# Mutating a nanobody against a UPF0033 domain-containing protein

The target, a UPF0033 domain-containing protein: MMTNQDIITLDSKGKDCPQPLIELKEVVATAESGQIIEHEFTCPEATTTIPNYAAEEGLEVVKFEKLGTEGWKIVLKK

The starting nanobody, numbered sequentially rather than by an antibody scheme: DVQLVESGGGLVQAGGSLGLSCAASGTIFRVLAVGWYRQAPGKQREMVATSSDSGRTHYADSAKGRFTISRDNAKNTVYLQMNSLKPEDTAVYYCNYVVWEDDYPLENYWGQGTQVTVSS

Every structure and binding outcome described here was predicted by computer, and none was measured.

## S51D

What S51D did, basically, was reduce predicted binding relative to the starting nanobody. It put a negative charge in place of a small, neutral serine in CDR2. Neither version could be placed reliably on the target, so no contact explained the drop. The starting design remained the current lead.

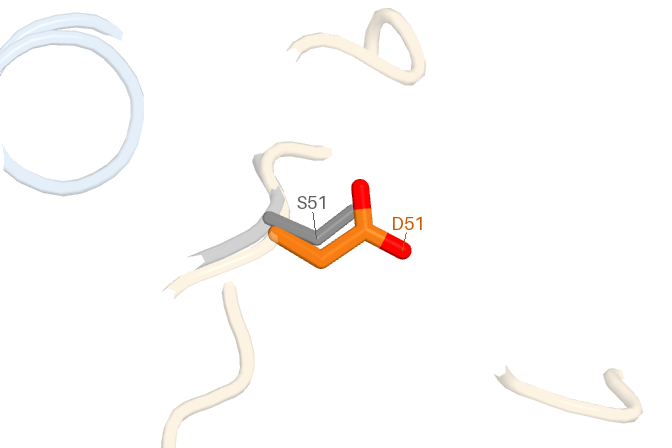
S51D, with no target residue near enough to draw; close-ups show the old side chain in gray, the new one in orange and any target residues in blue. Here and below, any dashes link polar atoms that lie close in one sampled model; some don't hold up in repeat predictions, and the text doesn't count them.

## S52Q, H58R and Y104R

With S52Q and H58R in CDR2 and Y104R in CDR3, the nanobody became a looser predicted partner for the target. The mutant lengthened a serine and traded two rings for flexible, positive arginines. Its position on the target stayed uncertain, and the loss could not be assigned to any one change.

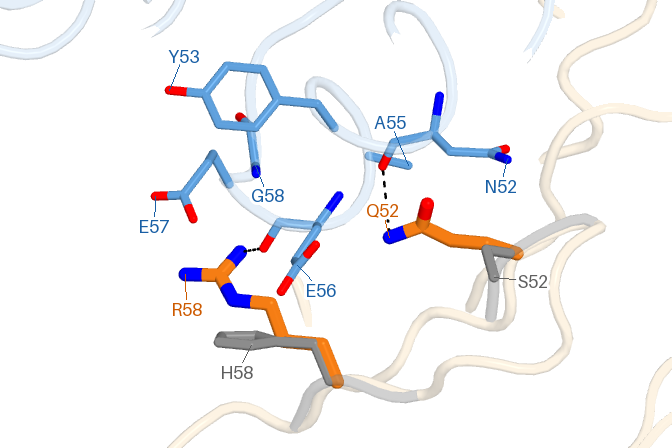
H58R and S52Q near target N52, Y53, A55, E56, E57 and G58, with the old binder laid onto the new pose.

## L106I

L106I matched the current lead in predicted binding. Where the original CDR3 leucine had no dependable placement, isoleucine rested against target F64. An aliphatic side chain is a natural neighbor for an aromatic ring, but the pairing brought no advantage, and leucine stayed.

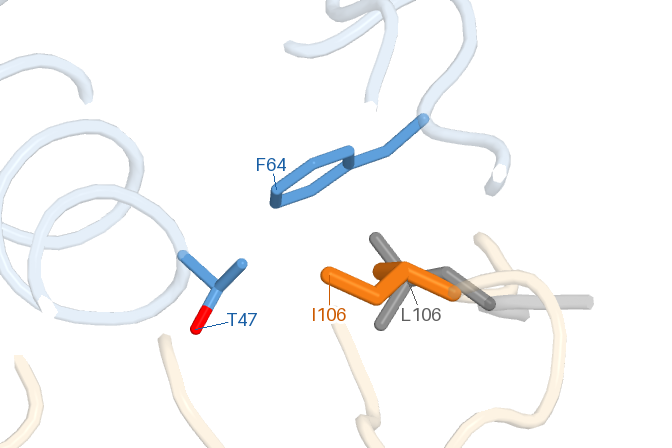
L106I with target T47 and F64.

## R56L, V98E and L106K

The outcome of R56L, V98E and L106K was a predicted loss of binding. Together they removed a positive charge from CDR2 and made two hydrophobic CDR3 positions charged. Burying charges is costly, which may have mattered, but neither mutant nor lead had a trustworthy binding mode to check that against.

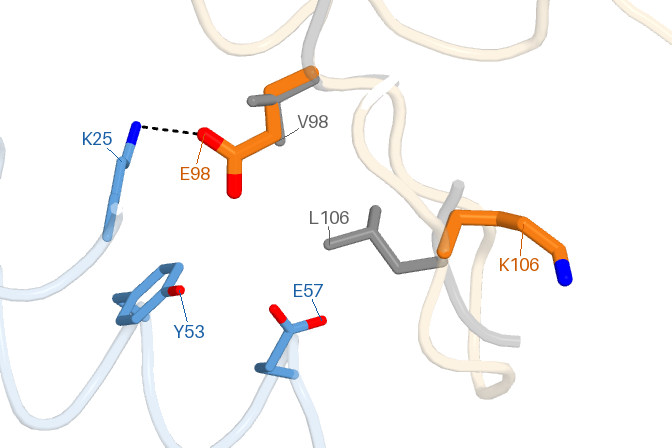
L106K and V98E near target K25, Y53 and E57, with the old binder laid onto the new pose.

## H58D

With H58D, predicted affinity fell below that of the current lead. Aspartate replaced the CDR2 histidine ring with a short, negative side chain. The complex was poorly defined both before and after, leaving the cause open.

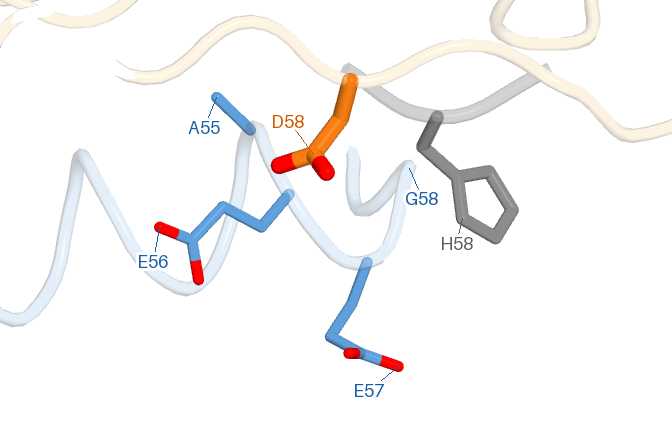
H58D with target A55, E56, E57 and G58.

## R30T

R30T left the modelled interaction essentially undisturbed. It swapped a long, positive CDR1 arginine for a small threonine, which made no consistent contact with the target. The charge seemed dispensable in this background, but removing it gained nothing, so the lead was unchanged.

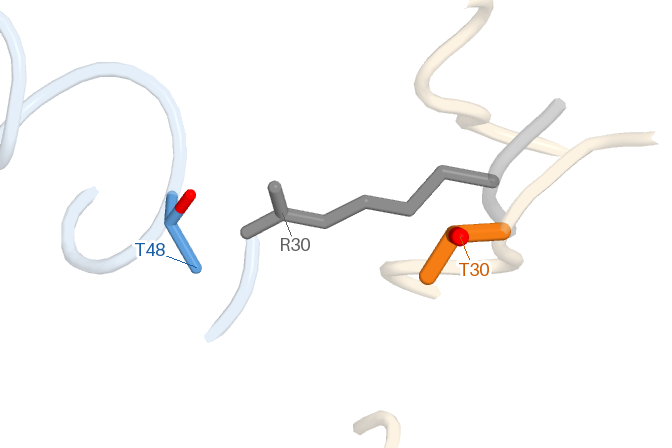
R30T with target T48.

## S52L, W100Y and N108W

Combining S52L, W100Y and N108W reduced predicted binding. CDR2 lost a hydroxyl, while CDR3 got a smaller aromatic at position 100 and a bulky one at 108. The mutant found no clear seat on the target, and the three effects could not be separated.

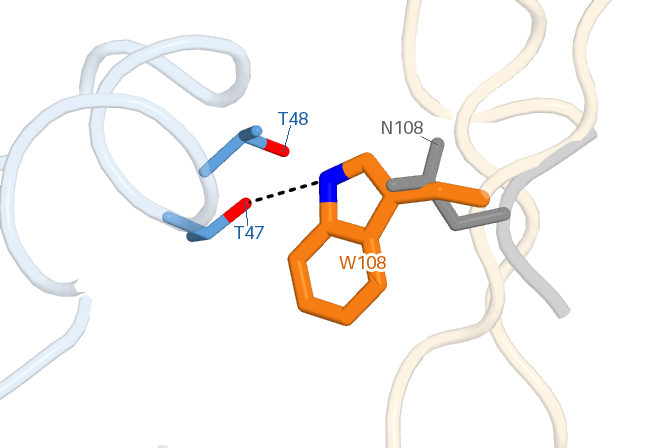
N108W near target T47 and T48, with the old binder laid onto the new pose.

## T57Y

Given T57Y, the nanobody was predicted to be much the same partner as before. The new CDR2 tyrosine only grazed target E56, so its large ring apparently added little useful surface. Threonine was kept.

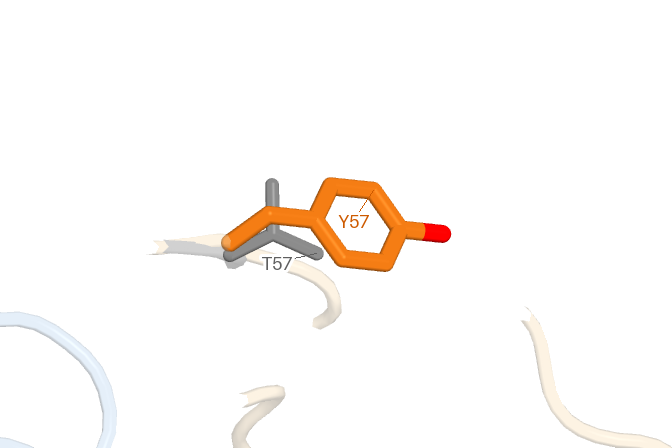
T57Y, with no target residue close enough to draw.

## L106V

L106V drew level with the current lead as a predicted binder. Like isoleucine before it, valine lay against target F64. This CDR3 position seemed to accept several branched hydrophobic side chains, with neither substitute improving on leucine.

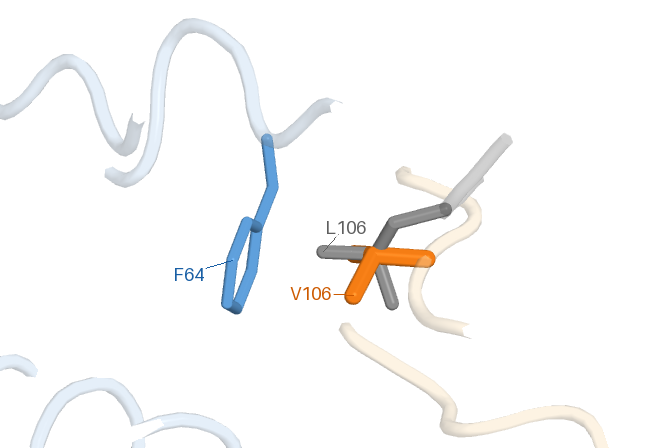
L106V with target F64.

## N108S

The outcome of N108S was a large predicted gain in binding, and this mutant became the current lead. The nanobody now had a well-defined position, with the CDR3 serine hydrogen bonding to the backbone of V61, in a target strand. Asparagine can form such bonds too, so the bond alone was an incomplete explanation. The smaller side chain may have helped the loop settle beside the strand.

In this complex, binder L32, W100 and L106 gathered around target P51, with L106 also reaching F64. CDR2 met the helical residues A55, E56 and E57 of the target.

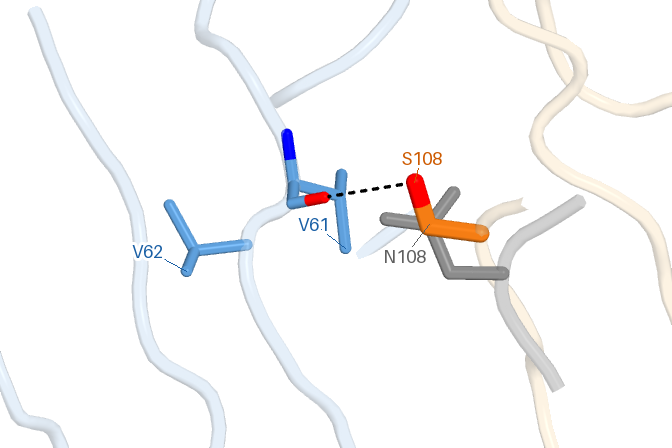
N108S with target V61 and V62.

## R56E

With R56E, predicted affinity dropped far below that of the new lead. The CDR2 arginine had formed a salt bridge with target E57 and a hydrogen bond to the backbone of target E56. With glutamate there, the complex could no longer be modelled with confidence. Reversing a charge beside two acidic residues plausibly hurt in this background, although one mutant could not show that arginine was required.

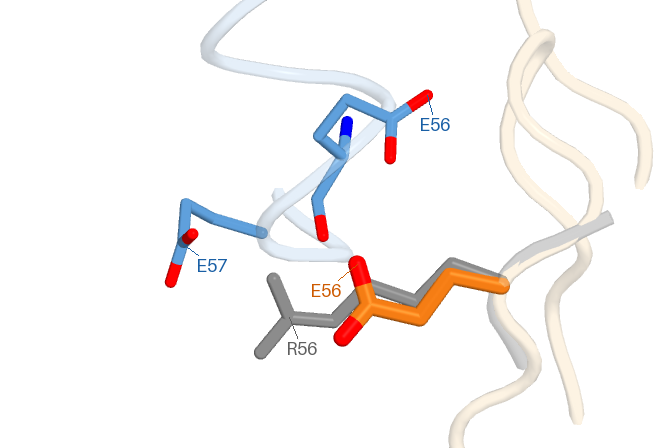
R56E near target E56 and E57, with the mutant laid onto the earlier design's pose.

## H58K

H58K severely undermined the modelled interaction. The CDR2 histidine had nestled against target E57 and G58 and hydrogen bonded to the backbones of target E56 and G58. Lysine kept the packing but neither bond. Elsewhere, binder L32 lost target A55, binder W100 lost target P51, and binder R56 gave up its backbone bond to target E56 for simple packing.

A positive charge might look attractive beside glutamates, but the compact ring and hydrogen bonding of histidine probably mattered more. That would also fit the earlier decline with aspartate.

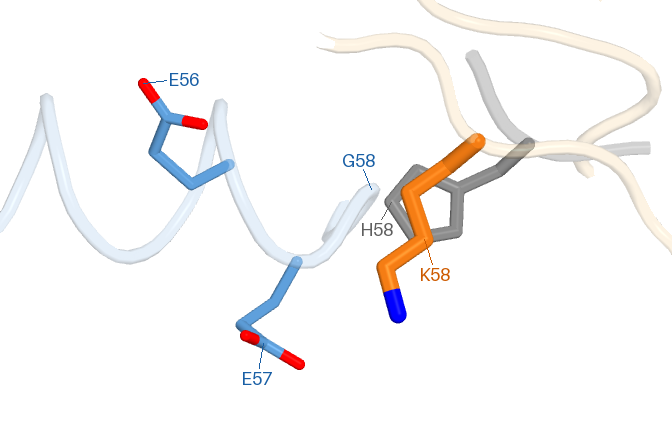
H58K with target E56, E57 and G58.

## P105L

What P105L did, basically, was leave predicted binding where it stood. The CDR3 proline had no lasting contact with the target, and leucine merely brushed target F64. Binder R56 picked up packing against target E56, while binder L32 lost touch with target N52. These small shifts may have cancelled out, and the N108S design stayed in the lead.

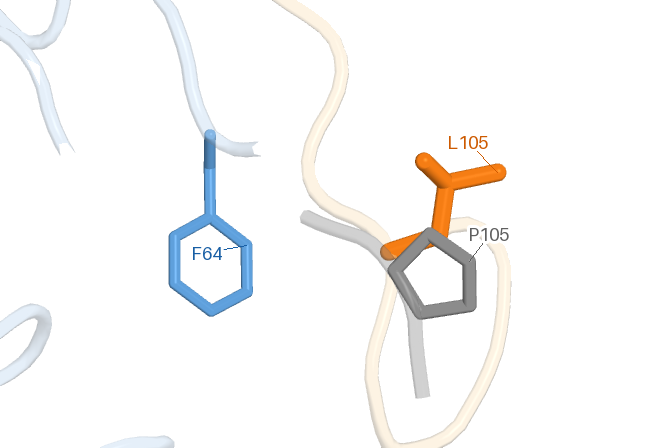
P105L with target F64.

## R56E, T57L and P105L

With R56E, T57L and P105L together, the nanobody remained about as tight a predicted partner as the current lead. Binder position 56 again lost its salt bridge and backbone hydrogen bond. This time the glutamate sat against target E56, despite their matching charges. Neither new leucine held a contact with the target, just as the threonine and proline before them had not.

The heavy penalty of R56E alone had vanished, and the contacts did not reveal why. The arginine was evidently replaceable in some backgrounds, but the mutant was not adopted.

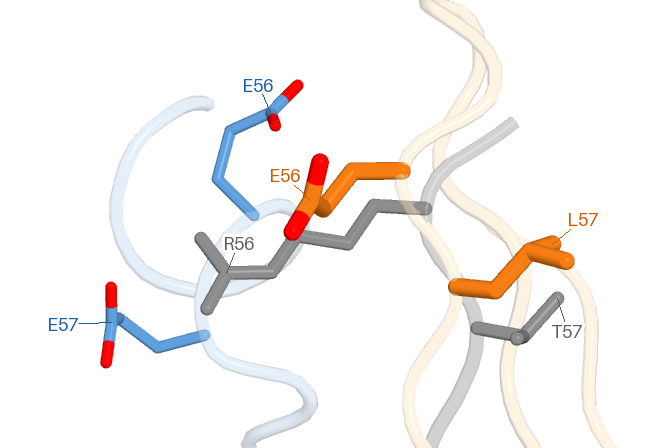
R56E and T57L with target E56 and E57.

## F29S

F29S left the current lead the far better predicted binder. Neither phenylalanine nor serine at this CDR1 position touched the target consistently, so the contacts offered no explanation. An indirect effect on loop shape in this particular sequence was possible, but remained a guess.

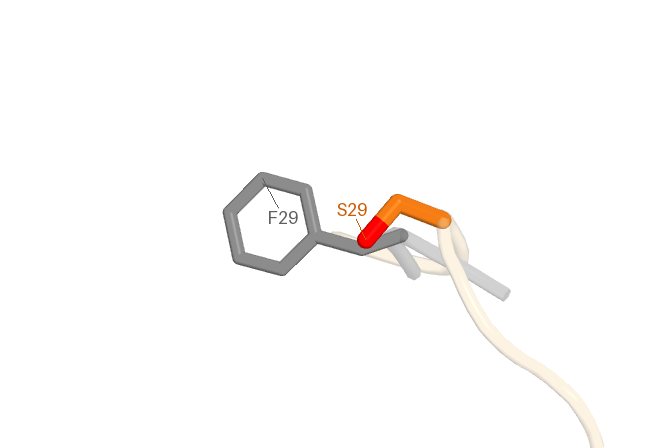
F29S, with the old binder laid onto the new pose and no target residue close enough to draw.

## S52M, S54Y and L106W

The outcome of S52M, S54Y and L106W was a large predicted loss of binding. In the lead, both CDR2 serines hydrogen bonded to target E56, and S52 also lay against target A55 and E56. In CDR3, L106 fitted against target P51 and F64.

All three replacements were bulkier, and the mutant had no reliable binding mode. Lost hydrogen bonds, crowding or both could have been responsible, and no single mutation could be blamed.

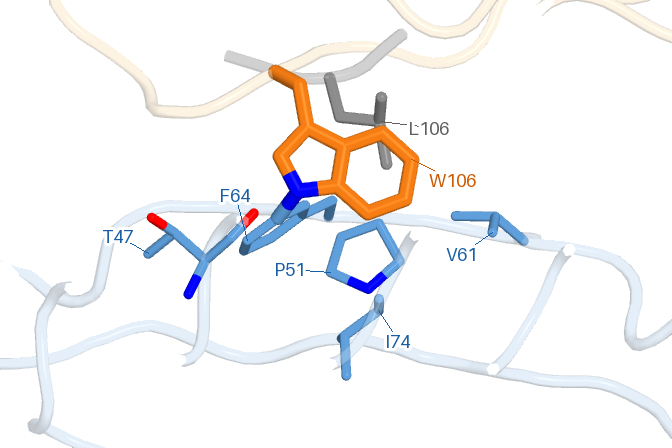
L106W with target T47, P51, V61, F64 and I74.

## L32F

With L32F, predicted affinity was sharply diminished. The CDR1 leucine had rested on a target helix, touching P51, N52 and A55, whereas the phenylalanine mutant could not be positioned with any certainty. Both side chains are hydrophobic, so shape was the likelier issue: a broad, rigid ring may suit this spot less well than branched leucine.

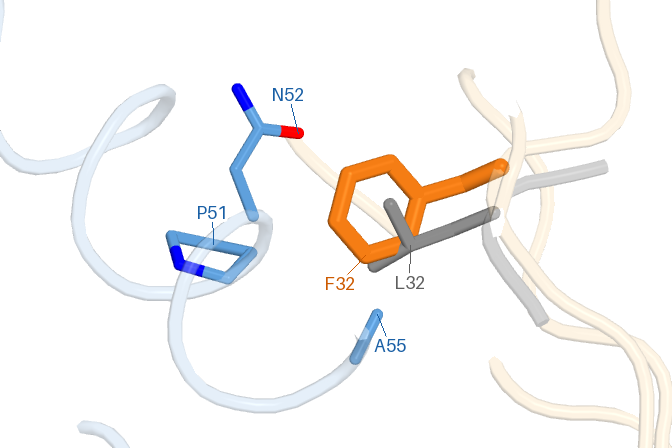
L32F with target P51, N52 and A55.

## F29S, R56E and P105L

F29S, R56E and P105L together reinforced the modelled interaction, and this mutant became the current lead. In CDR3, the new L105 packed against target E65, where proline had made no regular contact. Binder W100 gained target F64, and the backbone of binder L106 formed a hydrogen bond with the F64 backbone.

There were apparent costs too. Binder E56 lay against the like-charged target E56, without the old salt bridge and hydrogen bond. Framework residue R45 came near the positive target K77, and binder L32 lost target N52. Position 29 still stayed clear of the target.

Closer engagement of CDR3 with the target strand may have outweighed those costs. Still, F29S and R56E had each been very harmful alone, and P105L neutral, so the credit belonged to the combination.

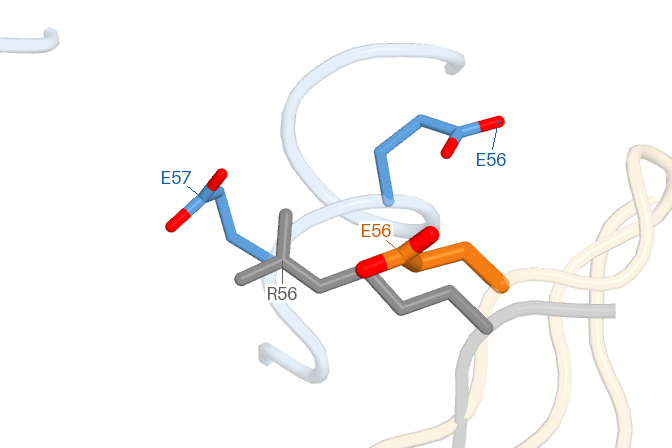
R56E with target E56 and E57.

## L32F, Y104P and S108N

With L32F, Y104P and S108N built into the new lead, the nanobody became a far looser predicted partner. Binder F32 kept the leucine's contacts with target P51 and A55. In CDR3, Y104 had lain against target T47, K66 and W72; proline kept T47 and W72 but traded K66 for F64. The restored N108 hydrogen bonded to the backbones of target V61 and V62, which serine had only skimmed in this lead.

Binder H58 also gained a bond to the backbone of target A55. However, binder S52 lost its packing on target A55 and E56, and binder S54 lost its bond to target E56. The new hydrogen bonds may have come at the price of a poorer CDR2 fit. The result agreed with the earlier preferences for L32 and S108, though it isolated none of the three mutations.

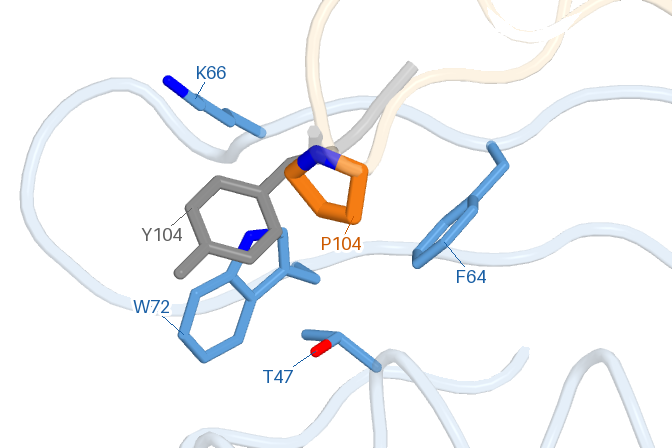
Y104P with target T47, F64, K66 and W72.

## The best design

The best design carried N108S plus F29S, R56E and P105L. It was predicted to bind far better than the starting nanobody, with a confidently modelled interface.

Its sequence: DVQLVESGGGLVQAGGSLGLSCAASGTISRVLAVGWYRQAPGKQREMVATSSDSGETHYADSAKGRFTISRDNAKNTVYLQMNSLKPEDTAVYYCNYVVWEDDYLLESYWGQGTQVTVSS

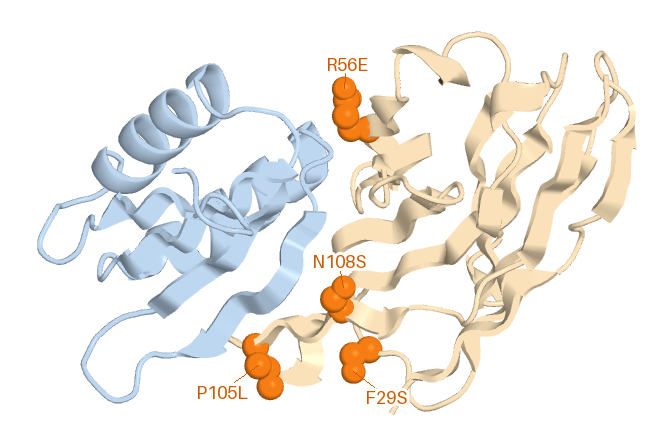
The whole final complex, with the target pale blue, the binder pale orange and side chains that differ from the start shown as orange spheres.

## What this target wants from a binder

The predictions favored hydrophobic side chains of the right shape across the target's helix and neighboring strands. Binder L32 covered target P51 and A55, W100 and L106 shared P51 and F64, and V98 met V61. Binder Y104 lay against target T47, K66 and W72, L105 reached E65, and the L106 backbone bonded to that of F64. From the framework, Y37 and W110 packed against target E60 and R45 formed a salt bridge with it, although those three were never varied.

Around target E56, E57 and G58, the predictions favored compact hydrogen-bonding residues: serines at binder positions 52 and 54 for target E56, and histidine at 58 for the nearby backbone. The serines were only changed in groups, so their individual importance was less certain. At binder position 108, serine in place of asparagine gave the largest predicted gain, even though it ended up only lightly touching the target.

The changes to avoid, by these predictions, were phenylalanine at binder position 32, lysine or aspartate at 58, and groups of bulky or charged substitutions that included 52, 54, 98 or 106. Charge matching alone was a poor guide. F29S and R56E were each strongly disfavored on their own, and were favored only together and alongside P105L.